A nanobody against an Erwiniaceae PerC family transcriptional regulator

Target, a PerC family transcriptional regulator from Erwiniaceae: MNNSLNPEFLAWREAHIRWRALMVKYRRLCRRPDVPVTTIVACMTATEQAKSACQRLKCPAVNKDTA

Starting nanobody, numbered sequentially along the chain: QVQLVESGGGLVQAGGSLRLSCAASGFISGLALYAWYRQAPGKEREWVAAIIEGLNIRKYADSVKGRFTISRDNAKNTVYLQMNSLKPEDTAVYYCYVLQSGEYWGQGTQVTVSA

This is the structural model for those sequences.
Amino acid sequence: MNNSLNPEFLAWREAHIRWRALMVKYRRLCRRPDVPVTTIVACMTATEQAKSACQRLKCPAVNKDTA
Amino acid sequence: QVQLVESGGGLVQAGGSLRLSCAASGFISGLALYAWYRQAPGKEREWVAAIIEGLNIRKYADSVKGRFTISRDNAKNTVYLQMNSLKPEDTAVYYCYVLQSGEYWGQGTQVTVSA
Repeated sequence: MNNSLNPEFLAWREAHIRWRALMVKYRRLCRRPDVPVTTIVACMTATEQAKSACQRLKCPAVNKDTA
Repeated sequence: QVQLVESGGGLVQAGGSLRLSCAASGFISGLALYAWYRQAPGKEREWVAAIIEGLNIRKYADSVKGRFTISRDNAKNTVYLQMNSLKPEDTAVYYCYVLQSGEYWGQGTQVTVSA
């Protein structure tokens, strides 16, 4: 199975890890009473952008390698 | 596409109360941040309160803590701002805001607090 070395899989995995890391950061910032809402909005915006970037990359398990 | 409709603004005497409503439609499930902002004449828009969907966390600007309460009715997909002990300084256009795969703003509702 070549998925672990496939450049498309590695790109997807990297985007997925970044998205999940931003989700964790977002939840932590939301629970802190001293964090300004502007910081929380920026983090949520970055999280949603990372989610969209990850979703634009098809996971190799659903992408067929035909060429 | 999220669409927001505010209601509940008006004229009230100082010390009085108002409840603002914001009906949201077209939202996507998942993370969402709901907030109220306000803009007084000649001033920049300022944040008032937020509720973070999924975490049941509510946040308030210092100027309104103890007087305003943000809440959400999930069944009606409506966000509320209960404003108590109103002061003339609270006079502003109040805007509903949703952050969910983009930023969405309502048209605004006027709140006027007379001395």

All structures and binding effects described here were inferred by computation, and none was measured.

Round 1 made the change R58L in the binder's CDR2 and was predicted to be neutral. Neither arginine nor leucine held a steady contact with the target, so removing the charge probably altered little at the interface. The starting sequence remained the working design.

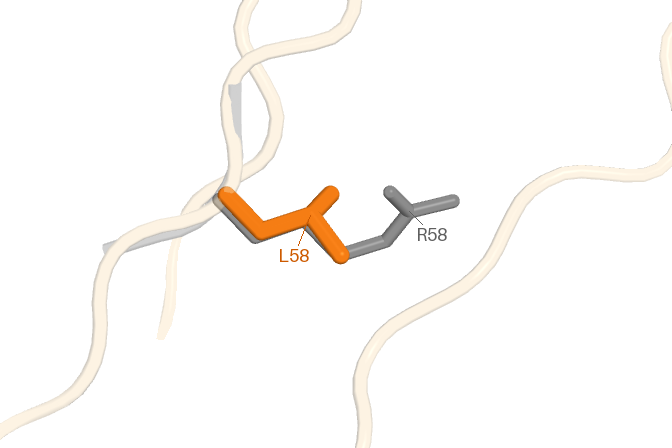
R58L, with no target residue near enough to draw; close-ups show the old side chain in gray, the new one in orange and target residues in blue. Only one of the repeated predictions is pictured each time, with dashes for its possible hydrogen bonds; some don't hold up in repeat predictions, and the text doesn't count them.

In round 2, I57W, also in CDR2, gave a large predicted loss. Isoleucine had packed against the target's C30 and R31 at the end of a helix, whereas the tryptophan variant could not be placed on the target with confidence. The indole ring may have been too bulky for that spot. I57 was kept.

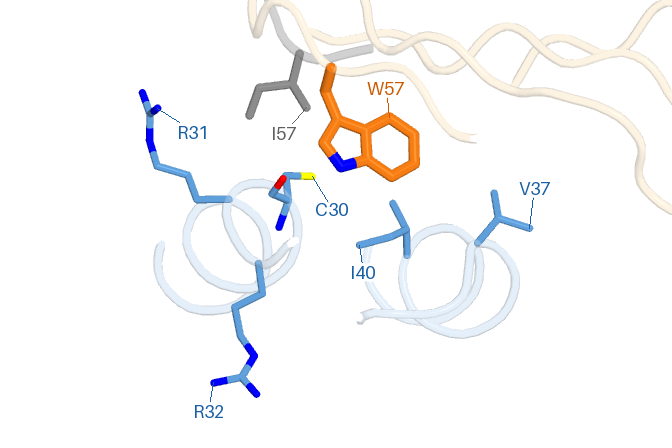
I57W with target residues C30, R31, R32, V37 and I40.

Round 3 tried A50F in CDR2, and the modelled interface deteriorated sharply. Alanine had only grazed the target's V37, and with phenylalanine no reliable pose emerged. A light contact need not mean spare room, and the ring probably needed more space than was available. The change was dropped.

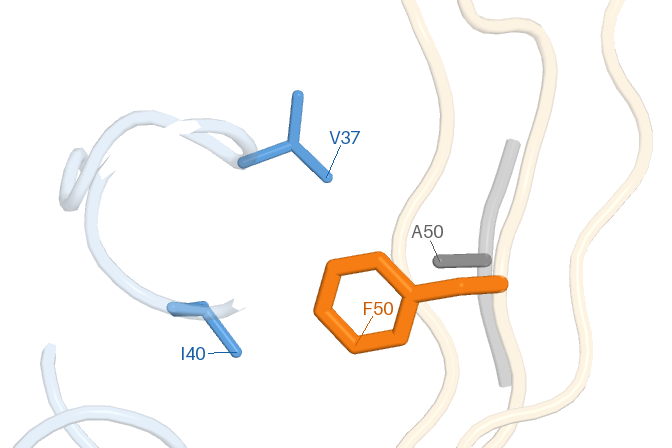
A50F beside target residues V37 and I40.

I52Q, the CDR2 change in round 4, was predicted to be strongly deleterious. Isoleucine had rested on the target's Y26 and C30, while the glutamine variant had no dependable binding arrangement. A flexible, polar amide was presumably a poor substitute for a compact hydrocarbon against an aromatic ring and a cysteine. I52 stayed.

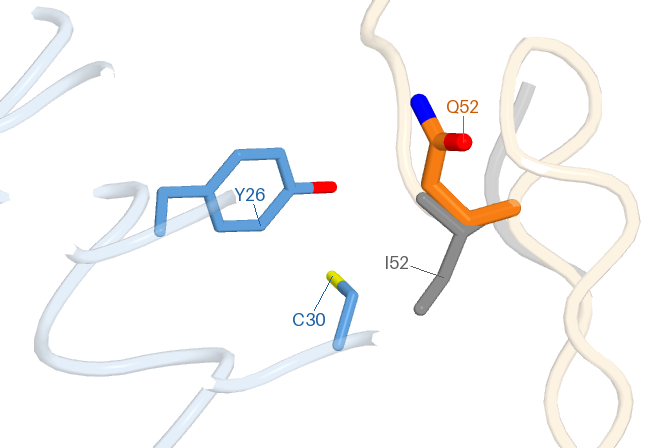
I52Q with target residues Y26 and C30.

Round 5 shortened a CDR2 side chain with L55V, and the variant was predicted to bind worse. Leucine had lain against R27 and C30 of the target, but the position of the valine variant was uncertain. Valine is also hydrophobic, so the likely problem was its shorter reach or its branching close to the backbone. Leucine was retained.

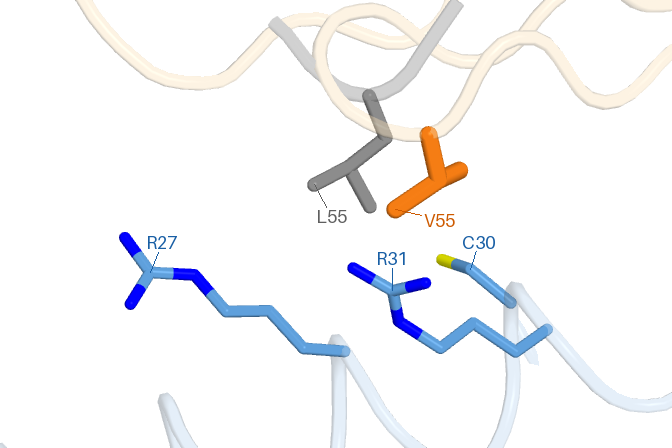
L55V with target residues R27, C30 and R31.

Round 6 reversed a charge in CDR2 with K59D, at a large predicted cost. Lysine had hydrogen-bonded to the backbone of the target's C30 and R32 and packed against C30 and I40. No convincing complex was obtained with aspartate. Backbone carbonyls at the end of a helix are good partners for a positive amine, and a short, negative side chain could probably replace neither those bonds nor the packing. K59 was kept.

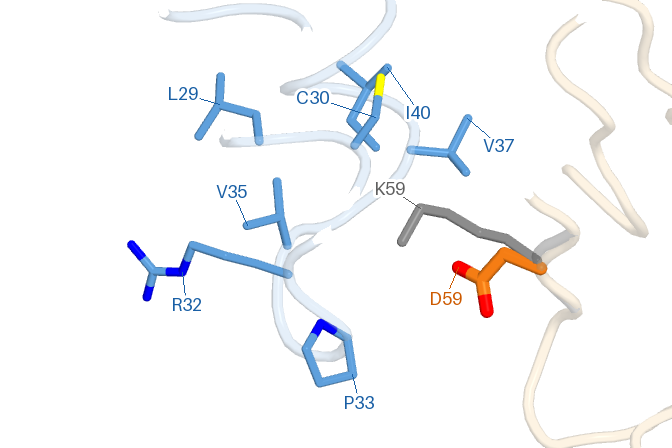
K59D laid onto the earlier design's pose, with target residues including C30, R32 and I40.

In round 7, S101N in CDR3 was predicted to be beneficial. Serine had formed a hydrogen bond with the target's E48, and asparagine bonded to the same glutamate through its own backbone. Since the new bond did not use the side-chain amide, the benefit may have come from a more favorable loop shape. S101N was carried forward in the working design.

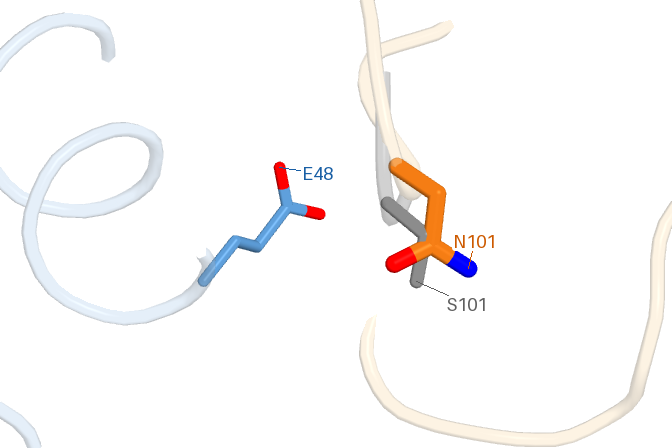
S101N with target residue E48.

Round 8 changed the next CDR3 residue with G102S and brought a predicted loss. Glycine had brushed the target's E48. Serine made no lasting contact, and the backbone hydrogen bond from the binder's N101 to E48 disappeared. Glycine permits backbone angles that other residues resist, so the loop may have needed it to present that bond. The change was not adopted.

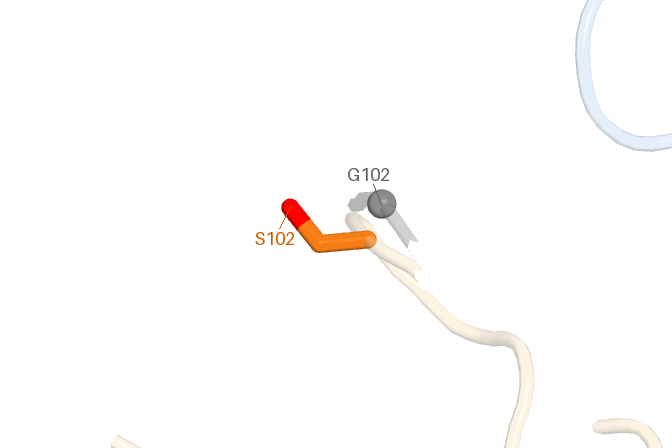
G102S, with no target residue close enough to be drawn.

With G102L in round 9, the modelled interface deteriorated. Leucine gave up glycine's light touch on the target's E48 without finding a contact of its own, and the binder's N101 again lost its bond to E48. A small polar residue and a larger hydrophobic one had now behaved alike, which suggested that the loop preferred no side chain here. G102 stayed.

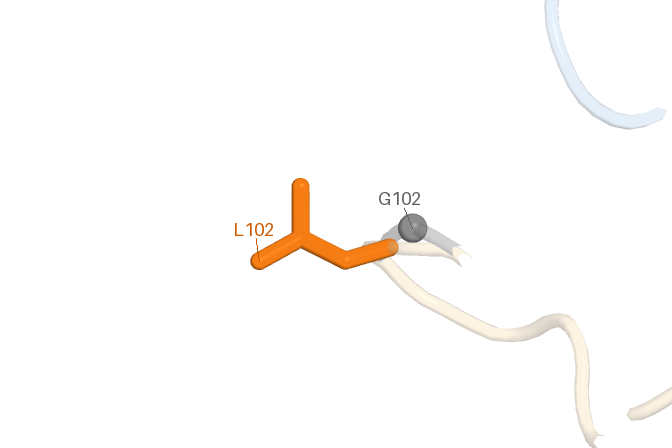
G102L, with no target residue within drawing distance.

Round 10 introduced L99K in CDR3, and the modelled interface improved. Lysine kept leucine's packing against the target's V41 and M44 and added a hydrogen bond to T45. Its long hydrocarbon stem apparently served the nonpolar patch while its amine reached the threonine.

Contacts in CDR1 shifted too. The binder's L31 gained packing on the target's T47 and a bond from its own backbone to E48, and the binder's L33 came to rest on the target's V37. The N101 backbone bond to E48 was lost, so the predicted gain may reflect this whole rearrangement. The working design now carried L99K/S101N.

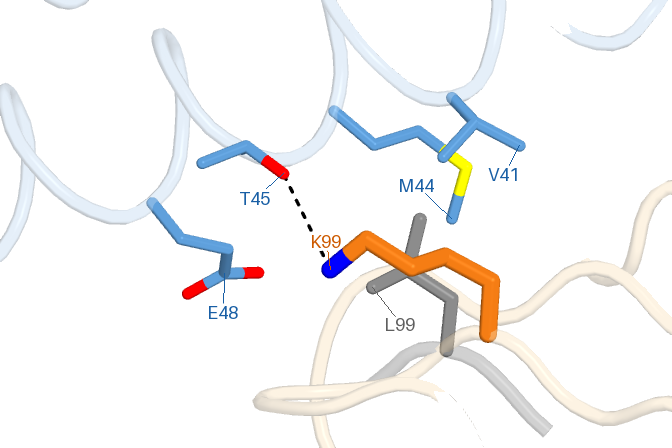
L99K with target residues V41, M44, T45 and E48.

N101M, tested in round 11, was predicted to be neutral. By this stage asparagine made only glancing contact with the target's E48, and methionine packed against it. Laying a nonpolar side chain on a charged residue may have offered little net advantage. N101 remained in the working design.

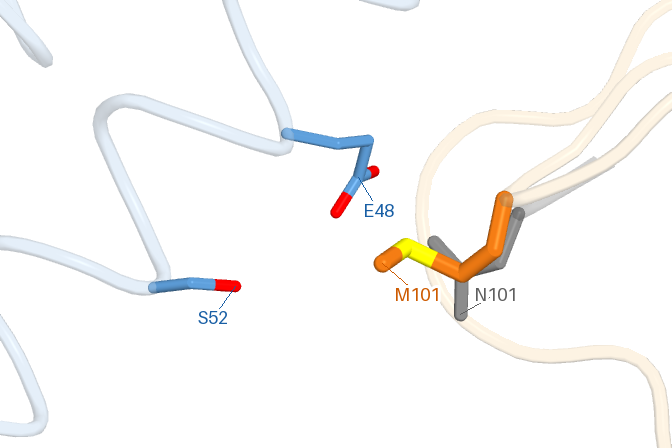
N101M with target residues E48 and S52.

Round 12 made G30N in CDR1, and the variant was predicted to bind much worse. Glycine had just reached the target's E48, while asparagine had no stable contact. The binder's neighboring L31 lost its packing on the target's M23, Y26 and M44. New polar contacts appeared: an L31 backbone bond to Y26, a salt bridge from the binder's K99 to E48, and the N101 backbone bond to E48. These apparently did not make up for the lost packing, which glycine's flexibility may have enabled. G30 was retained.

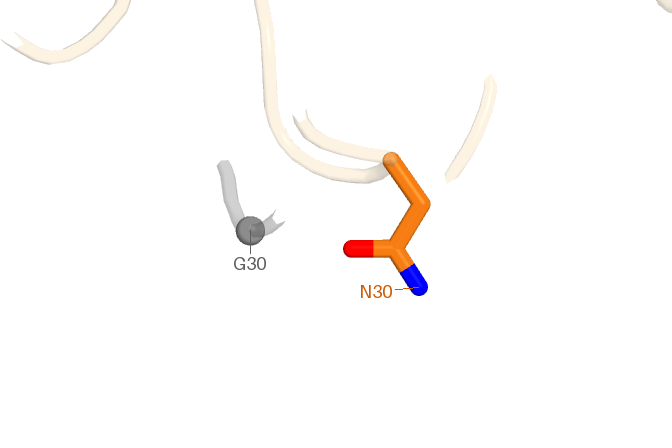
G30N with the old binder laid onto the new pose and no target residue near enough to draw.

In round 13, Y97F in CDR3 left predicted binding about the same. Tyrosine had been in marginal contact with the target's V41. Phenylalanine packed against it, and the binder's K99 picked up packing on the target's T45. The hydroxyl therefore seemed dispensable, although the extra contacts brought no clear benefit. The working design kept Y97.

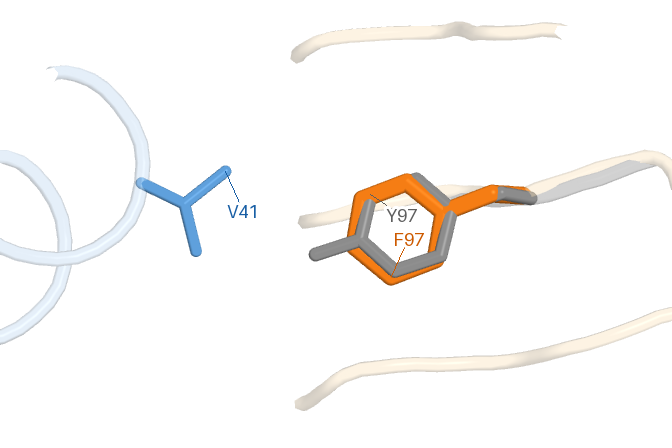
Y97F beside target residue V41.

Round 14 tested A32S in CDR1, with neither a predicted gain nor a predicted loss. Alanine and serine both skimmed the target's Y26 and M44, and the added hydroxyl formed no hydrogen bond with the target. The change was not carried forward.

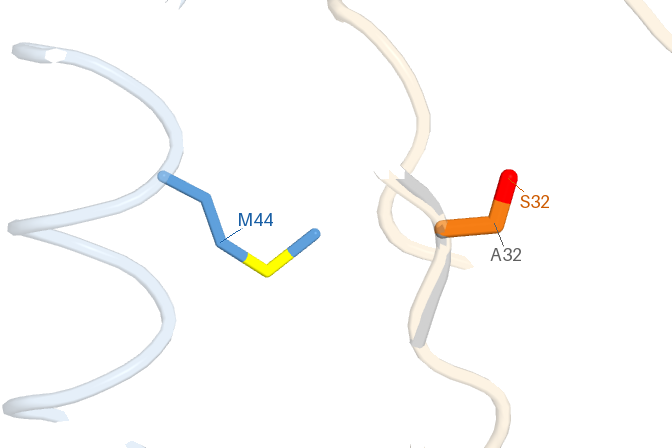
A32S beside target residue M44.

A32L followed in round 15 and was predicted to be neutral. Despite its size, leucine touched the target's Y26 and M44 as lightly as alanine had. Together with the serine result, this suggested a tolerant position whose side chain contributed little to the interface. A32 stayed.

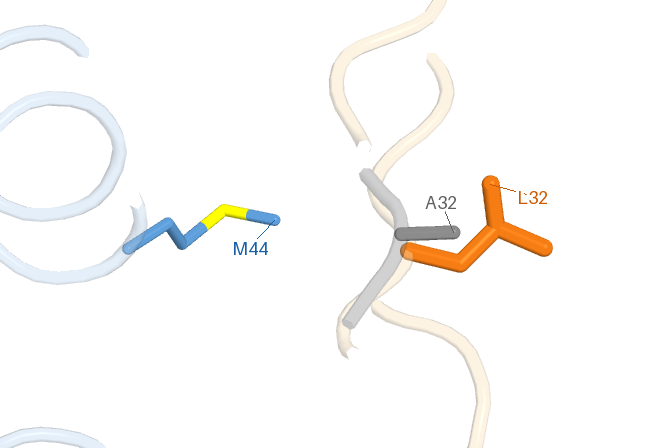
A32L beside target residue M44.

Round 16 returned to CDR2 with K59Y, which was predicted to be severely deleterious. Lysine's bonds to the backbone of the target's C30 and R32, and its packing on C30 and I40, gave way to a complex that could not be modelled confidently. Tyrosine can both pack and donate a hydrogen bond, but it is rigid and uncharged. Taken with K59D, the result pointed to a need for a long, flexible, positive side chain. K59 was kept.

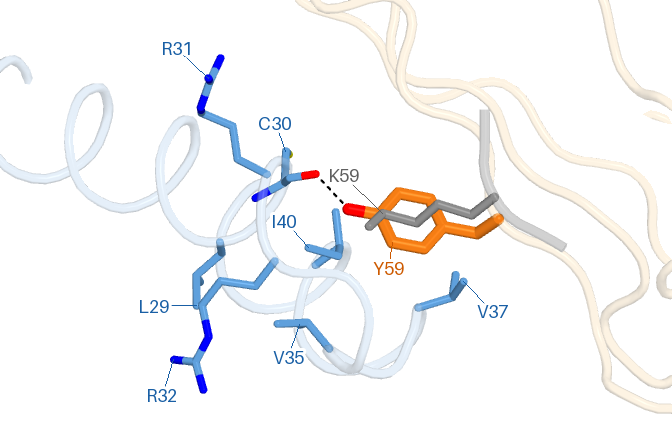
K59Y with target residues including C30, R31, R32 and I40.

Y97R, the CDR3 change in round 17, produced a large predicted loss. Arginine packed on the target's V41, which tyrosine had only grazed. The binder's K99 gained packing on T45 and a salt bridge with E48, and N101 regained its backbone bond to E48. However, the binder's L31 lost its packing on the target's M23 and T47 and its own backbone bond to E48. Since phenylalanine had been tolerated, a charge beside V41 or the absence of a ring may have shifted the binder at the expense of CDR1. The change was discarded.

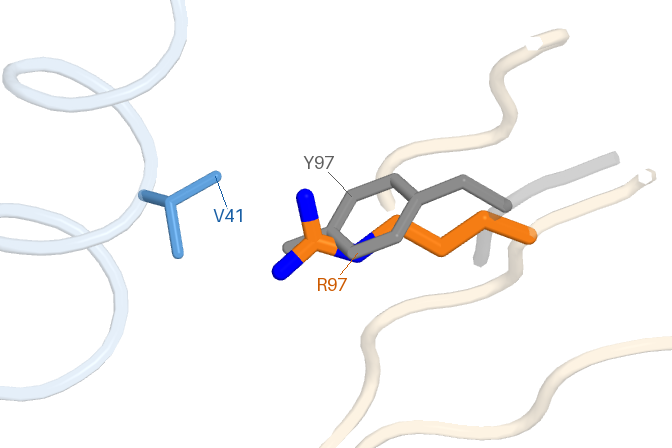
Y97R beside target residue V41.

In round 18, I52F in CDR2 made the modelled interface deteriorate markedly. In the working design isoleucine packed on the target's C30, and phenylalanine extended this to Y26 and I40. The binder's L55 also gained packing on Y26, and L31 on E48. In exchange, L31 lost the target's M23, L33 lost V37 and K59 lost I40. The ring seemed to win its contacts by displacing other binder residues. With I52Q, this suggested that the site needed both nonpolar character and a compact shape. I52 stayed.

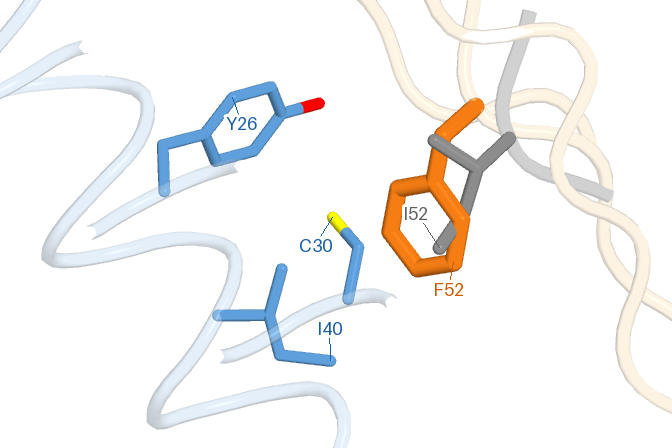
I52F with target residues Y26, C30 and I40.

Round 19 tried A50P in CDR2, and the variant was predicted to bind far worse. Alanine had lightly contacted the target's V37, and the proline variant yielded no trustworthy pose. Proline is small, but it restricts the backbone and lacks an amide hydrogen, so it may have distorted this part of the nanobody. With A50F, this suggested that the position accepted neither bulk nor backbone strain. A50 was retained.

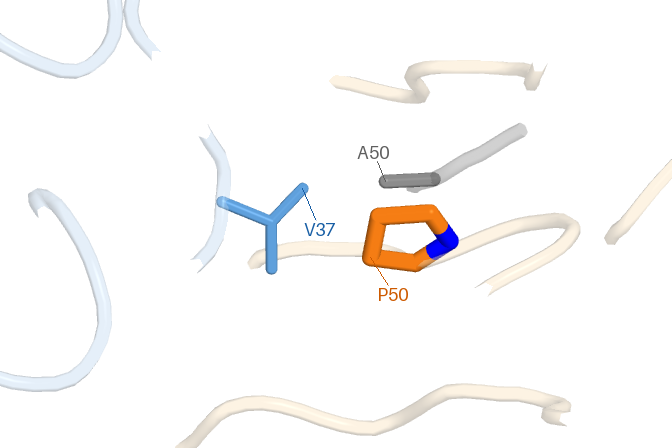
A50P beside target residue V37.

The best design overall was L99K/S101N. It was predicted to bind far better than the starting nanobody, although confidence in its modelled interface was only moderate.

Final sequence: QVQLVESGGGLVQAGGSLRLSCAASGFISGLALYAWYRQAPGKEREWVAAIIEGLNIRKYADSVKGRFTISRDNAKNTVYLQMNSLKPEDTAVYYCYVKQNGEYWGQGTQVTVSA

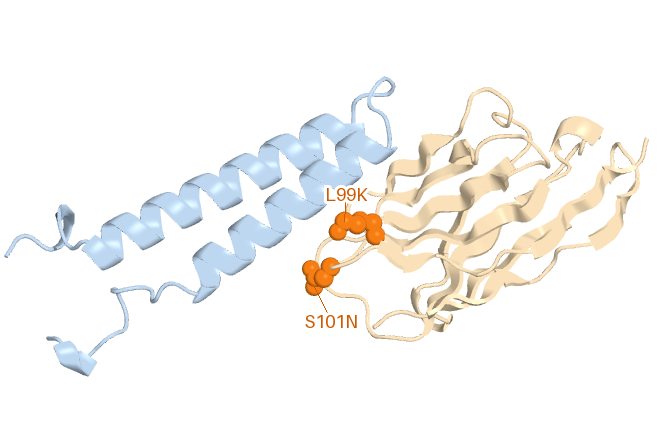
The whole final complex, with the target in pale blue, the binder in pale orange and the side chains that differ from the start as orange spheres.

Taken together, the predictions favored a close fit around the target's C30, supplied by aliphatic side chains at binder positions 52, 55 and 57. Lysine was preferred at 59, where it bonded to the backbone of the target's C30 and R32 and packed on I40. The binder's L31 covered the target's M23, Y26, M44 and T47, while L33 and the framework residue W47 met the target's V37. These last three binder positions were never varied, but loss of the L31 contact with M23 accompanied several large predicted losses.

In CDR3, the predictions favored lysine at 99, with a stem to pack on the target's V41 and M44 and a polar tip for T45. They also favored an aromatic ring at 97 and asparagine over serine at 101, where methionine did about as well once K99 was present. Binder positions 32 and 58 tolerated the changes tried.

The predictions argued against larger rings at binder positions 50, 52 and 57, proline at 50, glutamine at 52, a shorter side chain at 55, arginine at 97, and replacing K59 or the glycines at 30 and 102. Extra contacts, even a salt bridge to the target's E48, were not predicted to help when they came at the cost of the existing hydrophobic packing.